Side-chain changes in a nanobody designed against the DnaJ J domain

The target is the J domain of the chaperone protein DnaJ from Acholeplasma laidlawii.

Target sequence: DYYDVLGISKSASQDEIKKAYRSLAKKYHPDVSKEKDAETKFKEVQEAYDVLNDSNKKAQYDRFG

Starting nanobody (VHH), numbered sequentially along the chain: QVQLQESGGGLVQAGGSLRLSCKASGIILSNFLVTWYRQAPGKERELVALISRAGLTSTVDSVKGRFTISRDNVQNTVYLEMNNLKPEDTAVYYCNAFSYLRGAEYWGQGTQVTVSS

A model of the two together, with the target as the first chain:
Amino acid sequence: DYYDVLGISKSASQDEIKKAYRSLAKKYHPDVSKEKDAETKFKEVQEAYDVLNDSNKKAQYDRFG
Amino acid sequence: QVQLQESGGGLVQAGGSLRLSCKASGIILSNFLVTWYRQAPGKERELVALISRAGLTSTVDSVKGRFTISRDNVQNTVYLEMNNLKPEDTAVYYCNAFSYLRGAEYWGQGTQVTVSS
């Protein structure tokens, strides 16, 4: 799920979500990582953040998955 | 049937500009993370720029300040605006739509960009 993608708890604060996003987006950035699956992880991290950083989308995700 | 159709490629002199388009049918692009890739002859395909569902953009350093990705939700289209083109930008450019949650990934057929010196 999106919390697993960001490596955080479902109870994570918005600050924790933002910090996890920044760390992972930097780690998997195409200019930084040469690992085979880094591109896919970079995209997954972006998608998770799009949902979890928006309070309405997060609430909807938490309720319906 | 999902289709991503790239257009706007062609031959351009170094220093010139092109705007690539990726128009989708069968999906709503704003529900996907959209990425431009490129592949030069004899090289591996590389990510160039992406736009997230929320409109966050990212580019690789080699095109930073020269390429801009944007989205028009009404036209169901994502653009790559390429300025100050260099011969090393010569490649086939591909559009990619990705969703982790949906378990879906779609590719376009590609559009050729050739930058002459």

All structures and binding effects described here are computed predictions, not experimental measurements.

Step 1. The starting design receives Thr59→Ser/Phe98→Leu. In the binder, Thr59 of CDR2 only grazes target His29 and Asp31, while Phe98 of CDR3 rests against target Lys43 and Glu44. The modelled interaction gets much weaker, and the starting design remains the running best. No reliable binding arrangement emerges. Loss of the aromatic ring is the likelier cause, given how little Thr59 touches, but this step cannot separate the two changes.

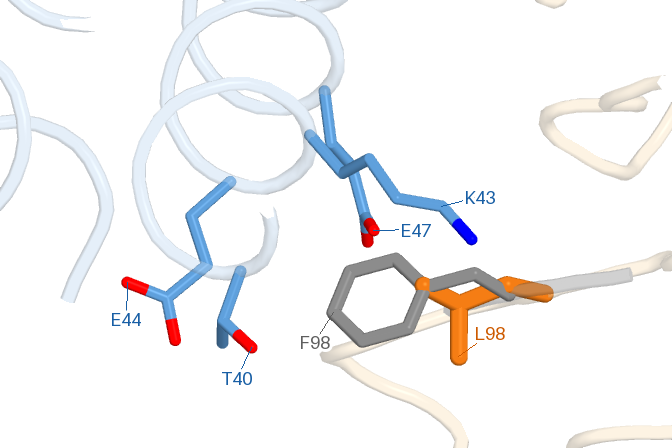
Phe98→Leu near target Thr40, Lys43, Glu44 and Glu47, with the old side chain in gray, the new one in orange and target residues in blue. Only one of the repeated predictions is pictured each time, with dashes for its possible hydrogen bonds; some don't hold up in repeat predictions, and the text doesn't count them.

Step 2. Tyr100→Trp/Leu101→Phe alters neighbouring CDR3 residues. Tyr100 lies against target Tyr2, Val5 and Glu44, Leu101 touches Tyr2, and both hydrogen-bond to Glu47 through their backbones. This variant is predicted to bind much more weakly and is dropped. The old contacts persist, while Trp100 also reaches target Asp1 and Phe101 reaches Tyr61 and Gly65. The contacts therefore do not explain the loss, but they show that touching more of the target need not help.

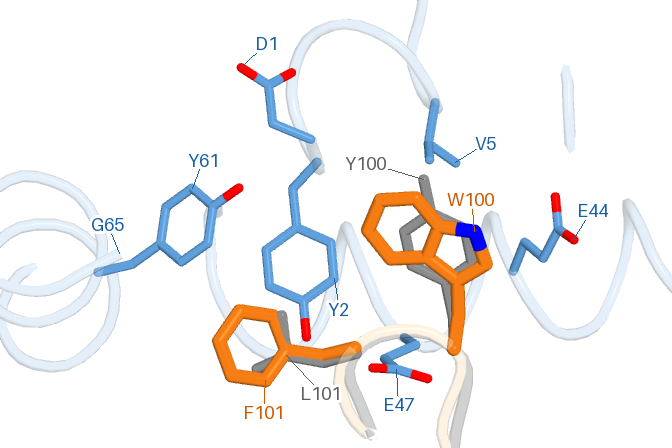
Tyr100→Trp/Leu101→Phe among target Asp1, Tyr2, Val5, Glu44, Glu47, Tyr61 and Gly65.

Step 3. Leu33→Ala trims a CDR1 side chain that sits against target Lys43 and Gln46. Predicted binding is essentially unchanged, and the running best keeps leucine. Ala33 has no lasting contact with the target, which suggests that the leucine's contacts bring little net benefit.

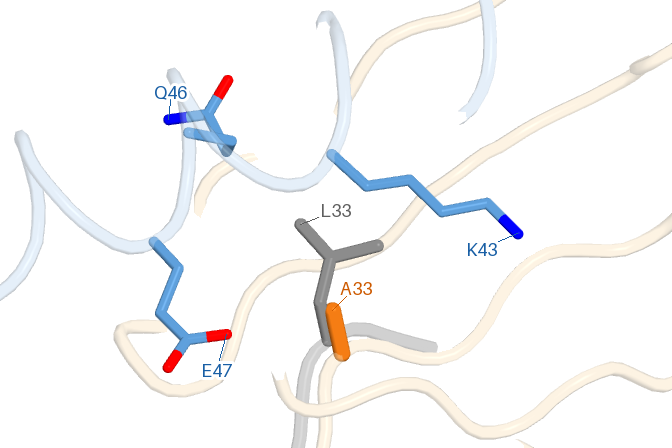
Leu33→Ala beside target Lys43, Gln46 and Glu47.

Step 4. Phe98→Leu is now made alone, replacing the ring that lies on target Lys43 and Glu44. The modelled interaction becomes far weaker, so phenylalanine stays. Again the binder cannot be placed with confidence, and this change is enough to account for step 1. The flat ring probably covers the hydrocarbon portions of these charged side chains in a way that a smaller, branched leucine cannot.

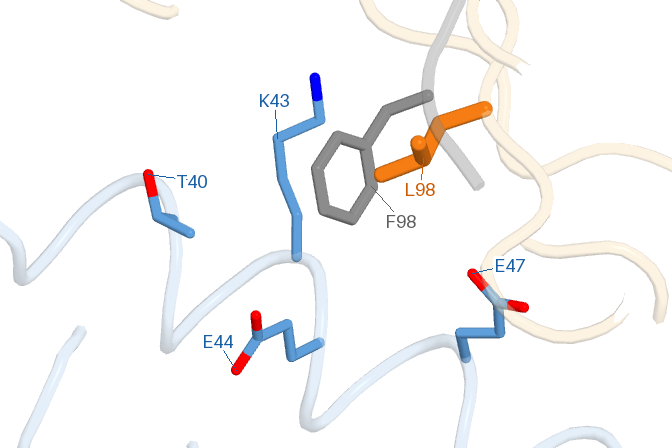
Phe98→Leu opposite target Thr40, Lys43, Glu44 and Glu47.

Step 5. Leu33→Arg puts a long, positively charged side chain where leucine meets target Lys43 and Gln46. The design is predicted to bind far more weakly and is set aside. It has no dependable pose from which to read contacts. Arginine may be too bulky for this space, and its charge may repel Lys43.

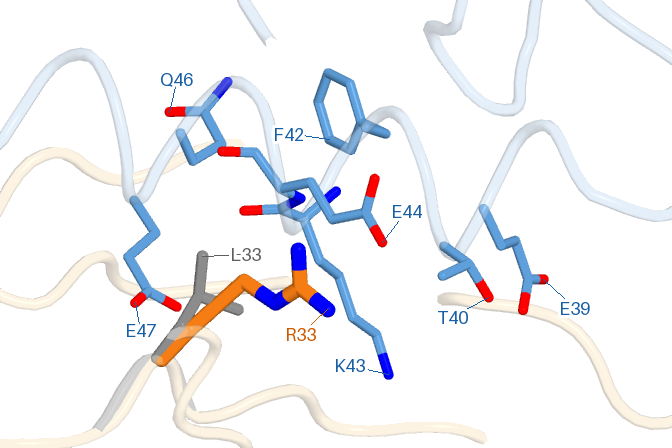
Leu33→Arg, laid onto the earlier design's pose, with target residues including Phe42, Lys43, Gln46 and Glu47.

Step 6. Leu56→Arg replaces a CDR2 residue that leans on target Tyr49. The modelled interaction gets stronger, and this design becomes the running best. Arg56 still lies against Tyr49, but also forms a salt bridge with target Asp50 and hydrogen bonds to Tyr21 and to both the side chain and backbone of Gln46. Its stem apparently does the leucine's job while its charged tip reaches polar partners, outweighing the loss of packing between binder Ser58 and target Phe42.

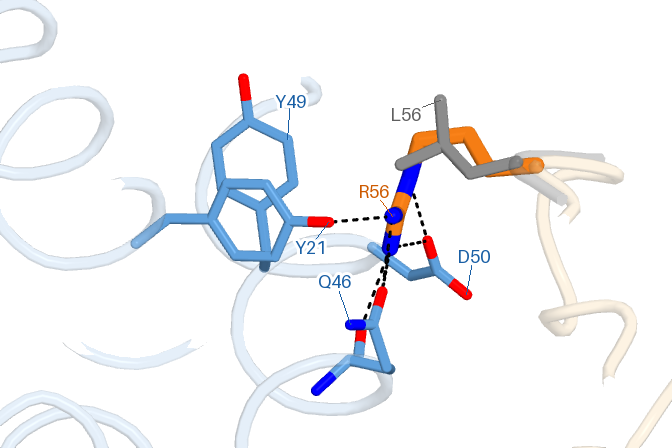
Leu56→Arg with target Tyr21, Gln46, Tyr49 and Asp50.

Step 7. Tyr100→Leu is made with Arg56 in place. Here Tyr100 contacts target Asp1, Tyr2, Val5 and Glu44, hydrogen-bonds to the Asp1 backbone, and bonds through its own backbone to Glu47. Weaker binding is predicted, and tyrosine is retained. Leu100 keeps Tyr2, Glu44 and the Glu47 bond but loses Asp1 and Val5. Binder Phe98 and Leu101 also stop packing against target Thr40 and Tyr2, respectively. Tyrosine's reach and hydroxyl group seem to help seat this whole stretch of CDR3.

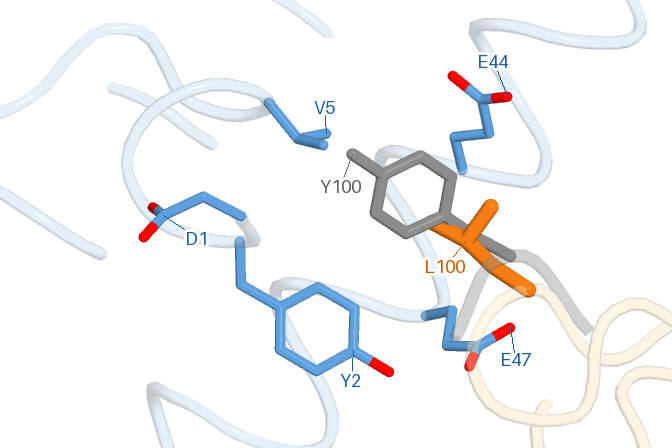
Tyr100→Leu near target Asp1, Tyr2, Val5, Glu44 and Glu47.

Step 8. Ser52→Pro/Ser99→His changes a CDR2 serine that hydrogen-bonds to target Asp50 and a CDR3 serine that only brushes target Glu47. The modelled interaction weakens greatly, leaving the running best as it is. No trustworthy pose is found. Proline lacks the hydroxyl and could distort the loop around Asp50, although crowding by histidine could also be responsible.

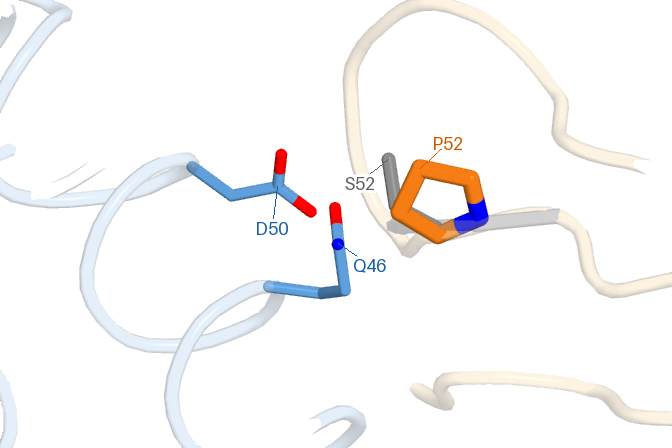
Ser52→Pro, laid onto the earlier design's pose, beside target Gln46 and Asp50.

Step 9. Ser52→Ile/Arg56→Trp replaces two binder residues that engage target Asp50, with Arg56 also contacting Tyr21, Gln46 and Tyr49. The pair is predicted to bind much more weakly and is not carried forward. The complex is too uncertain to assign contacts. Offering hydrophobic side chains to a carboxylate in place of a hydroxyl and a positive charge is a plausible cause, though the share of each change is unknown.

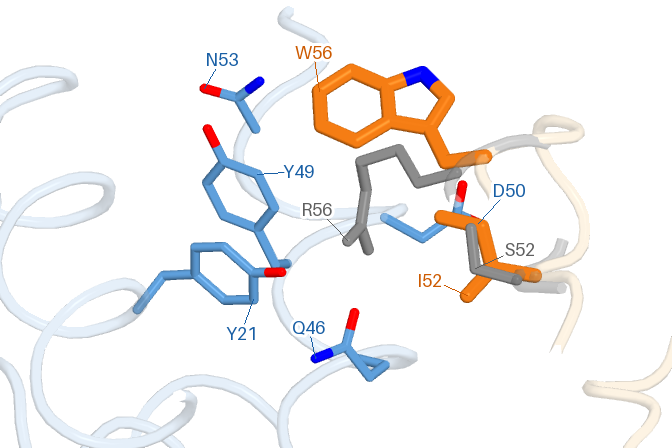
Ser52→Ile/Arg56→Trp with target Tyr21, Gln46, Tyr49, Asp50 and Asn53.

Step 10. Ser58→Asp introduces a negative charge at a CDR2 position now in only marginal contact with target His29 and Phe42. The modelled interaction stays about the same, and the change is not adopted. Asp58 gains a hydrogen bond to His29, whose benefit may be offset by the cost of drawing a carboxylate away from water.

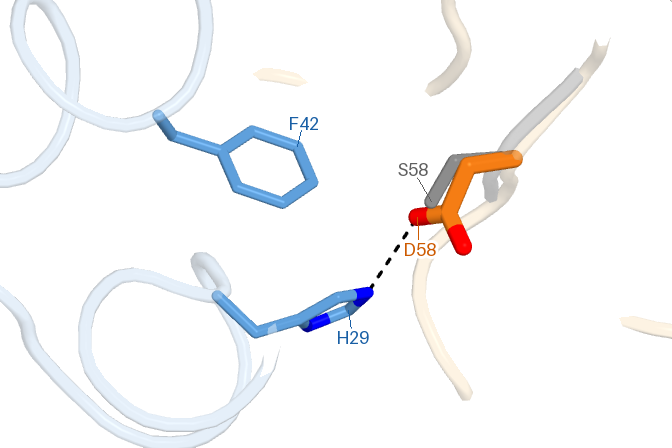
Ser58→Asp next to target His29 and Phe42.

Step 11. Arg53→Ala/Ser58→Asp combines the same change near target His29 with another in CDR2. In the running best, Arg53 hydrogen-bonds to target Tyr2, forms a salt bridge with Glu47 and bonds through its backbone to Asp50. This design is predicted to bind more tightly, and both changes enter the running best. Ala53 keeps only the backbone bond, Asp58 bonds to His29, and binder Phe98 loses contact with target Thr40. Because Asp58 alone makes little difference, the gain probably depends on Ala53, by itself or together with Asp58. The contacts do not explain why giving up the arginine's bonds helps.

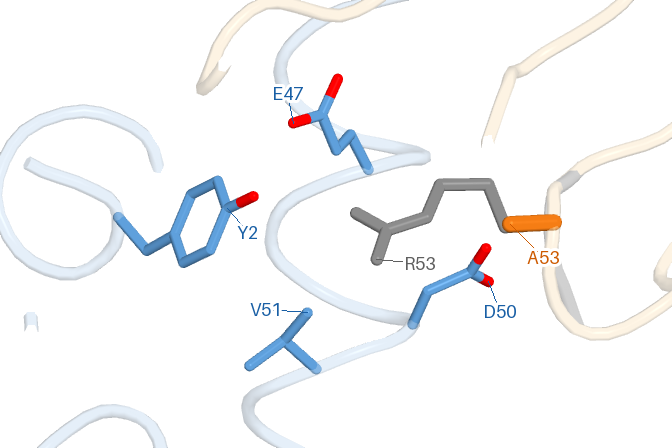
Arg53→Ala near target Tyr2, Glu47, Asp50 and Val51.

Step 12. Asp58→Asn/Leu101→Tyr alters the binder's partner for target His29, along with the leucine that touches target Tyr2 and bonds by its backbone to Glu47. Predicted binding hardly moves, so neither change is kept. Asn58 trades the His29 bond for packing against Phe42. Tyr101 preserves the leucine's contacts, adds target Tyr61 and Gly65, and hydrogen-bonds to the Gly65 backbone. Elsewhere, binder Phe98 regains target Thr40, while binder Tyr37 no longer packs against target Glu39. These gains and losses may cancel.

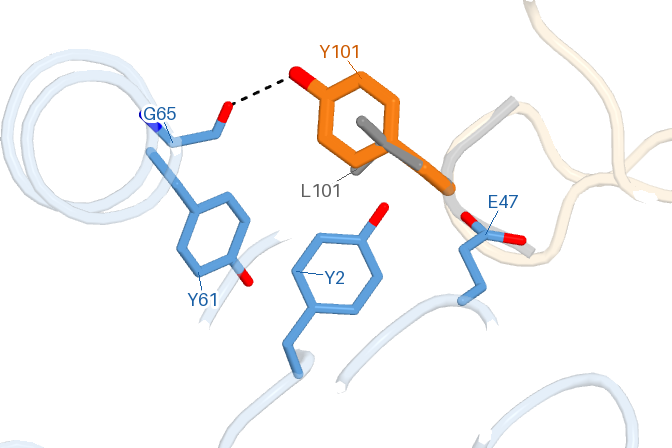
Leu101→Tyr with target Tyr2, Glu47, Tyr61 and Gly65.

Step 13. Ser99→Val/Leu101→Ile places two β-branched residues in CDR3, where Ser99 lightly touches target Glu47 and Leu101 contacts Tyr2 and Glu47. The modelled interaction gets weaker, and the running best stands. The new residues make the same contacts as the old, so these offer no explanation. Branching close to the backbone might strain the loop, but neither change is tested alone.

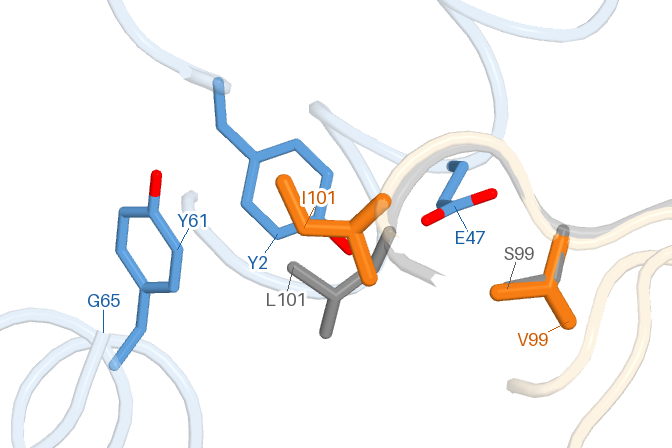
Ser99→Val/Leu101→Ile beside target Tyr2, Glu47, Tyr61 and Gly65.

Step 14. Leu50→Val/Ser99→Asn shortens the CDR2 leucine lying against target Phe42 and Gln46 and enlarges the serine near target Glu47. Far weaker binding is predicted, and the variant is discarded. The binder shifts on the target, leaving Val50 without a stable contact and Asn99 just grazing target His29. Valine may be too short to reach Phe42, or asparagine may fit poorly beside Glu47.

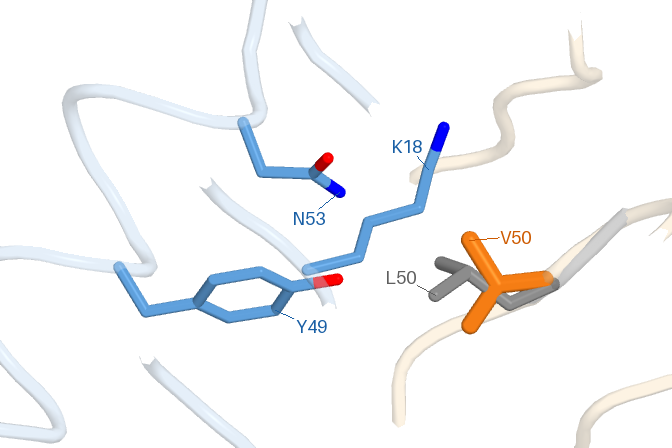
Leu50→Val, with the old binder laid onto the new pose, near target Lys18, Tyr49 and Asn53.

Step 15. Leu33→Val shortens by one carbon the CDR1 side chain touching target Lys43 and Gln46. The modelled interaction gets stronger, making this the running best. Val33 rests against Lys43 and Glu47, binder Ser99 gains a hydrogen bond to Glu47, and binder Phe98 again meets target Thr40. With alanine neutral and arginine strongly unfavorable in the starting design, valine may be small enough to let CDR3 settle yet large enough to keep contact.

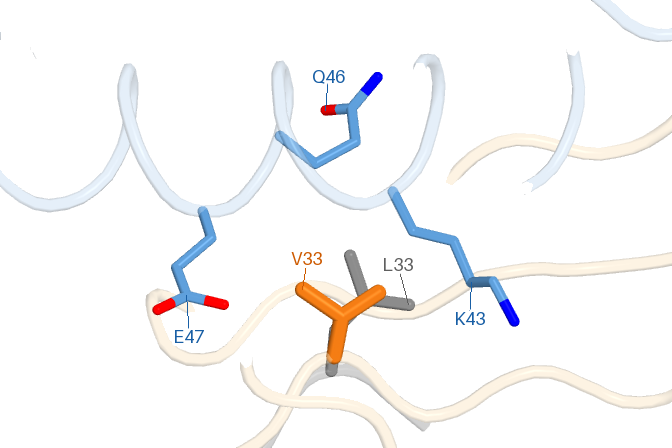
Leu33→Val opposite target Lys43, Gln46 and Glu47.

Step 16. Phe98→Tyr adds a hydroxyl to the ring covering target Thr40, Lys43 and Glu44. The variant is predicted to bind about as tightly as the running best, which keeps phenylalanine. Tyr98 retains the packing and adds a hydrogen bond to Glu44. Taken with step 4, this suggests that the ring is what matters, and that the new bond merely replaces one to water.

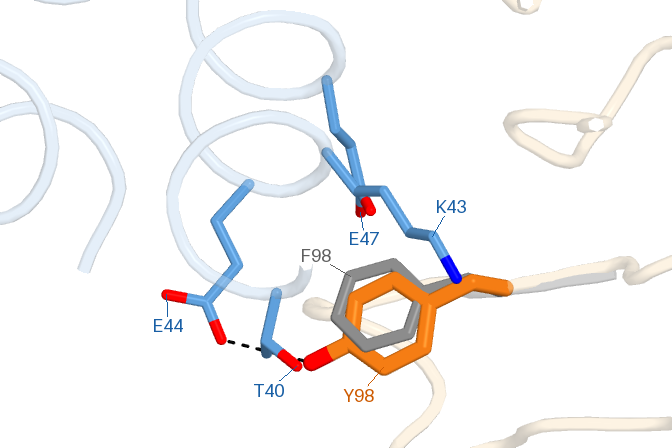
Phe98→Tyr with target Thr40, Lys43, Glu44 and Glu47.

The best design overall is that of step 15, carrying Leu33→Val/Arg53→Ala/Leu56→Arg/Ser58→Asp. Its interface is modelled with confidence, and it is predicted to bind much more tightly than the starting design.

Final sequence: QVQLQESGGGLVQAGGSLRLSCKASGIILSNFVVTWYRQAPGKERELVALISAAGRTDTVDSVKGRFTISRDNVQNTVYLEMNNLKPEDTAVYYCNAFSYLRGAEYWGQGTQVTVSS

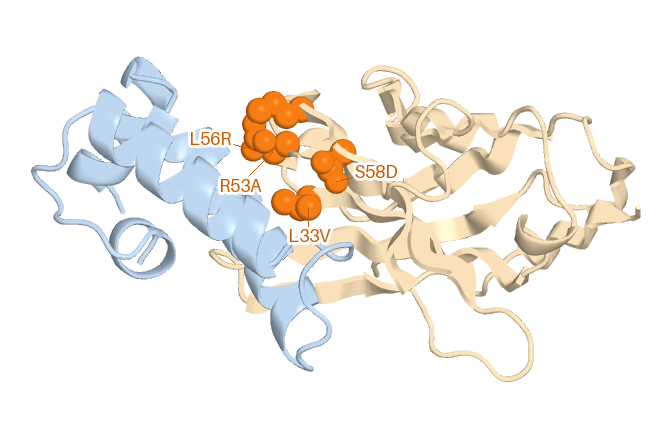
The whole final complex, with the target in pale blue, the binder in pale orange and side chains that differ from the start as orange spheres.

The predictions favor a binder that meets target Asp50 with polar groups from CDR2: a serine hydroxyl at position 52, the backbone at 53 and 54, and an arginine at 56 that also reaches Tyr21, Gln46 and Tyr49. Alanine is preferred to arginine at binder position 53, at least alongside Asp58. Along target Thr40, Lys43, Glu44 and Glu47, the models favor a compact hydrophobic valine at 33, an aromatic ring at 98 and probably a small serine at 99. Binder Tyr100 covers the target's N-terminal residues, and the backbone at 100 and 101 holds Glu47. Other contacts go untested, including those of binder Tyr37, Asn96 and Glu105 with target Lys43, and those of the framework with target Pro30 and Asp31.

The predictions argue against arginine at binder position 33 and leucine at 98 or 100. On the less direct evidence of paired changes, they also disfavor removing the hydroxyl at 52, shortening Leu50, combining Trp100 with Phe101, and β-branching at 99 and 101. Extra hydrogen bonds at 58 or 98 bring no clear predicted gain on their own, so a side chain's fit to its site appears to matter more than how many contacts it adds.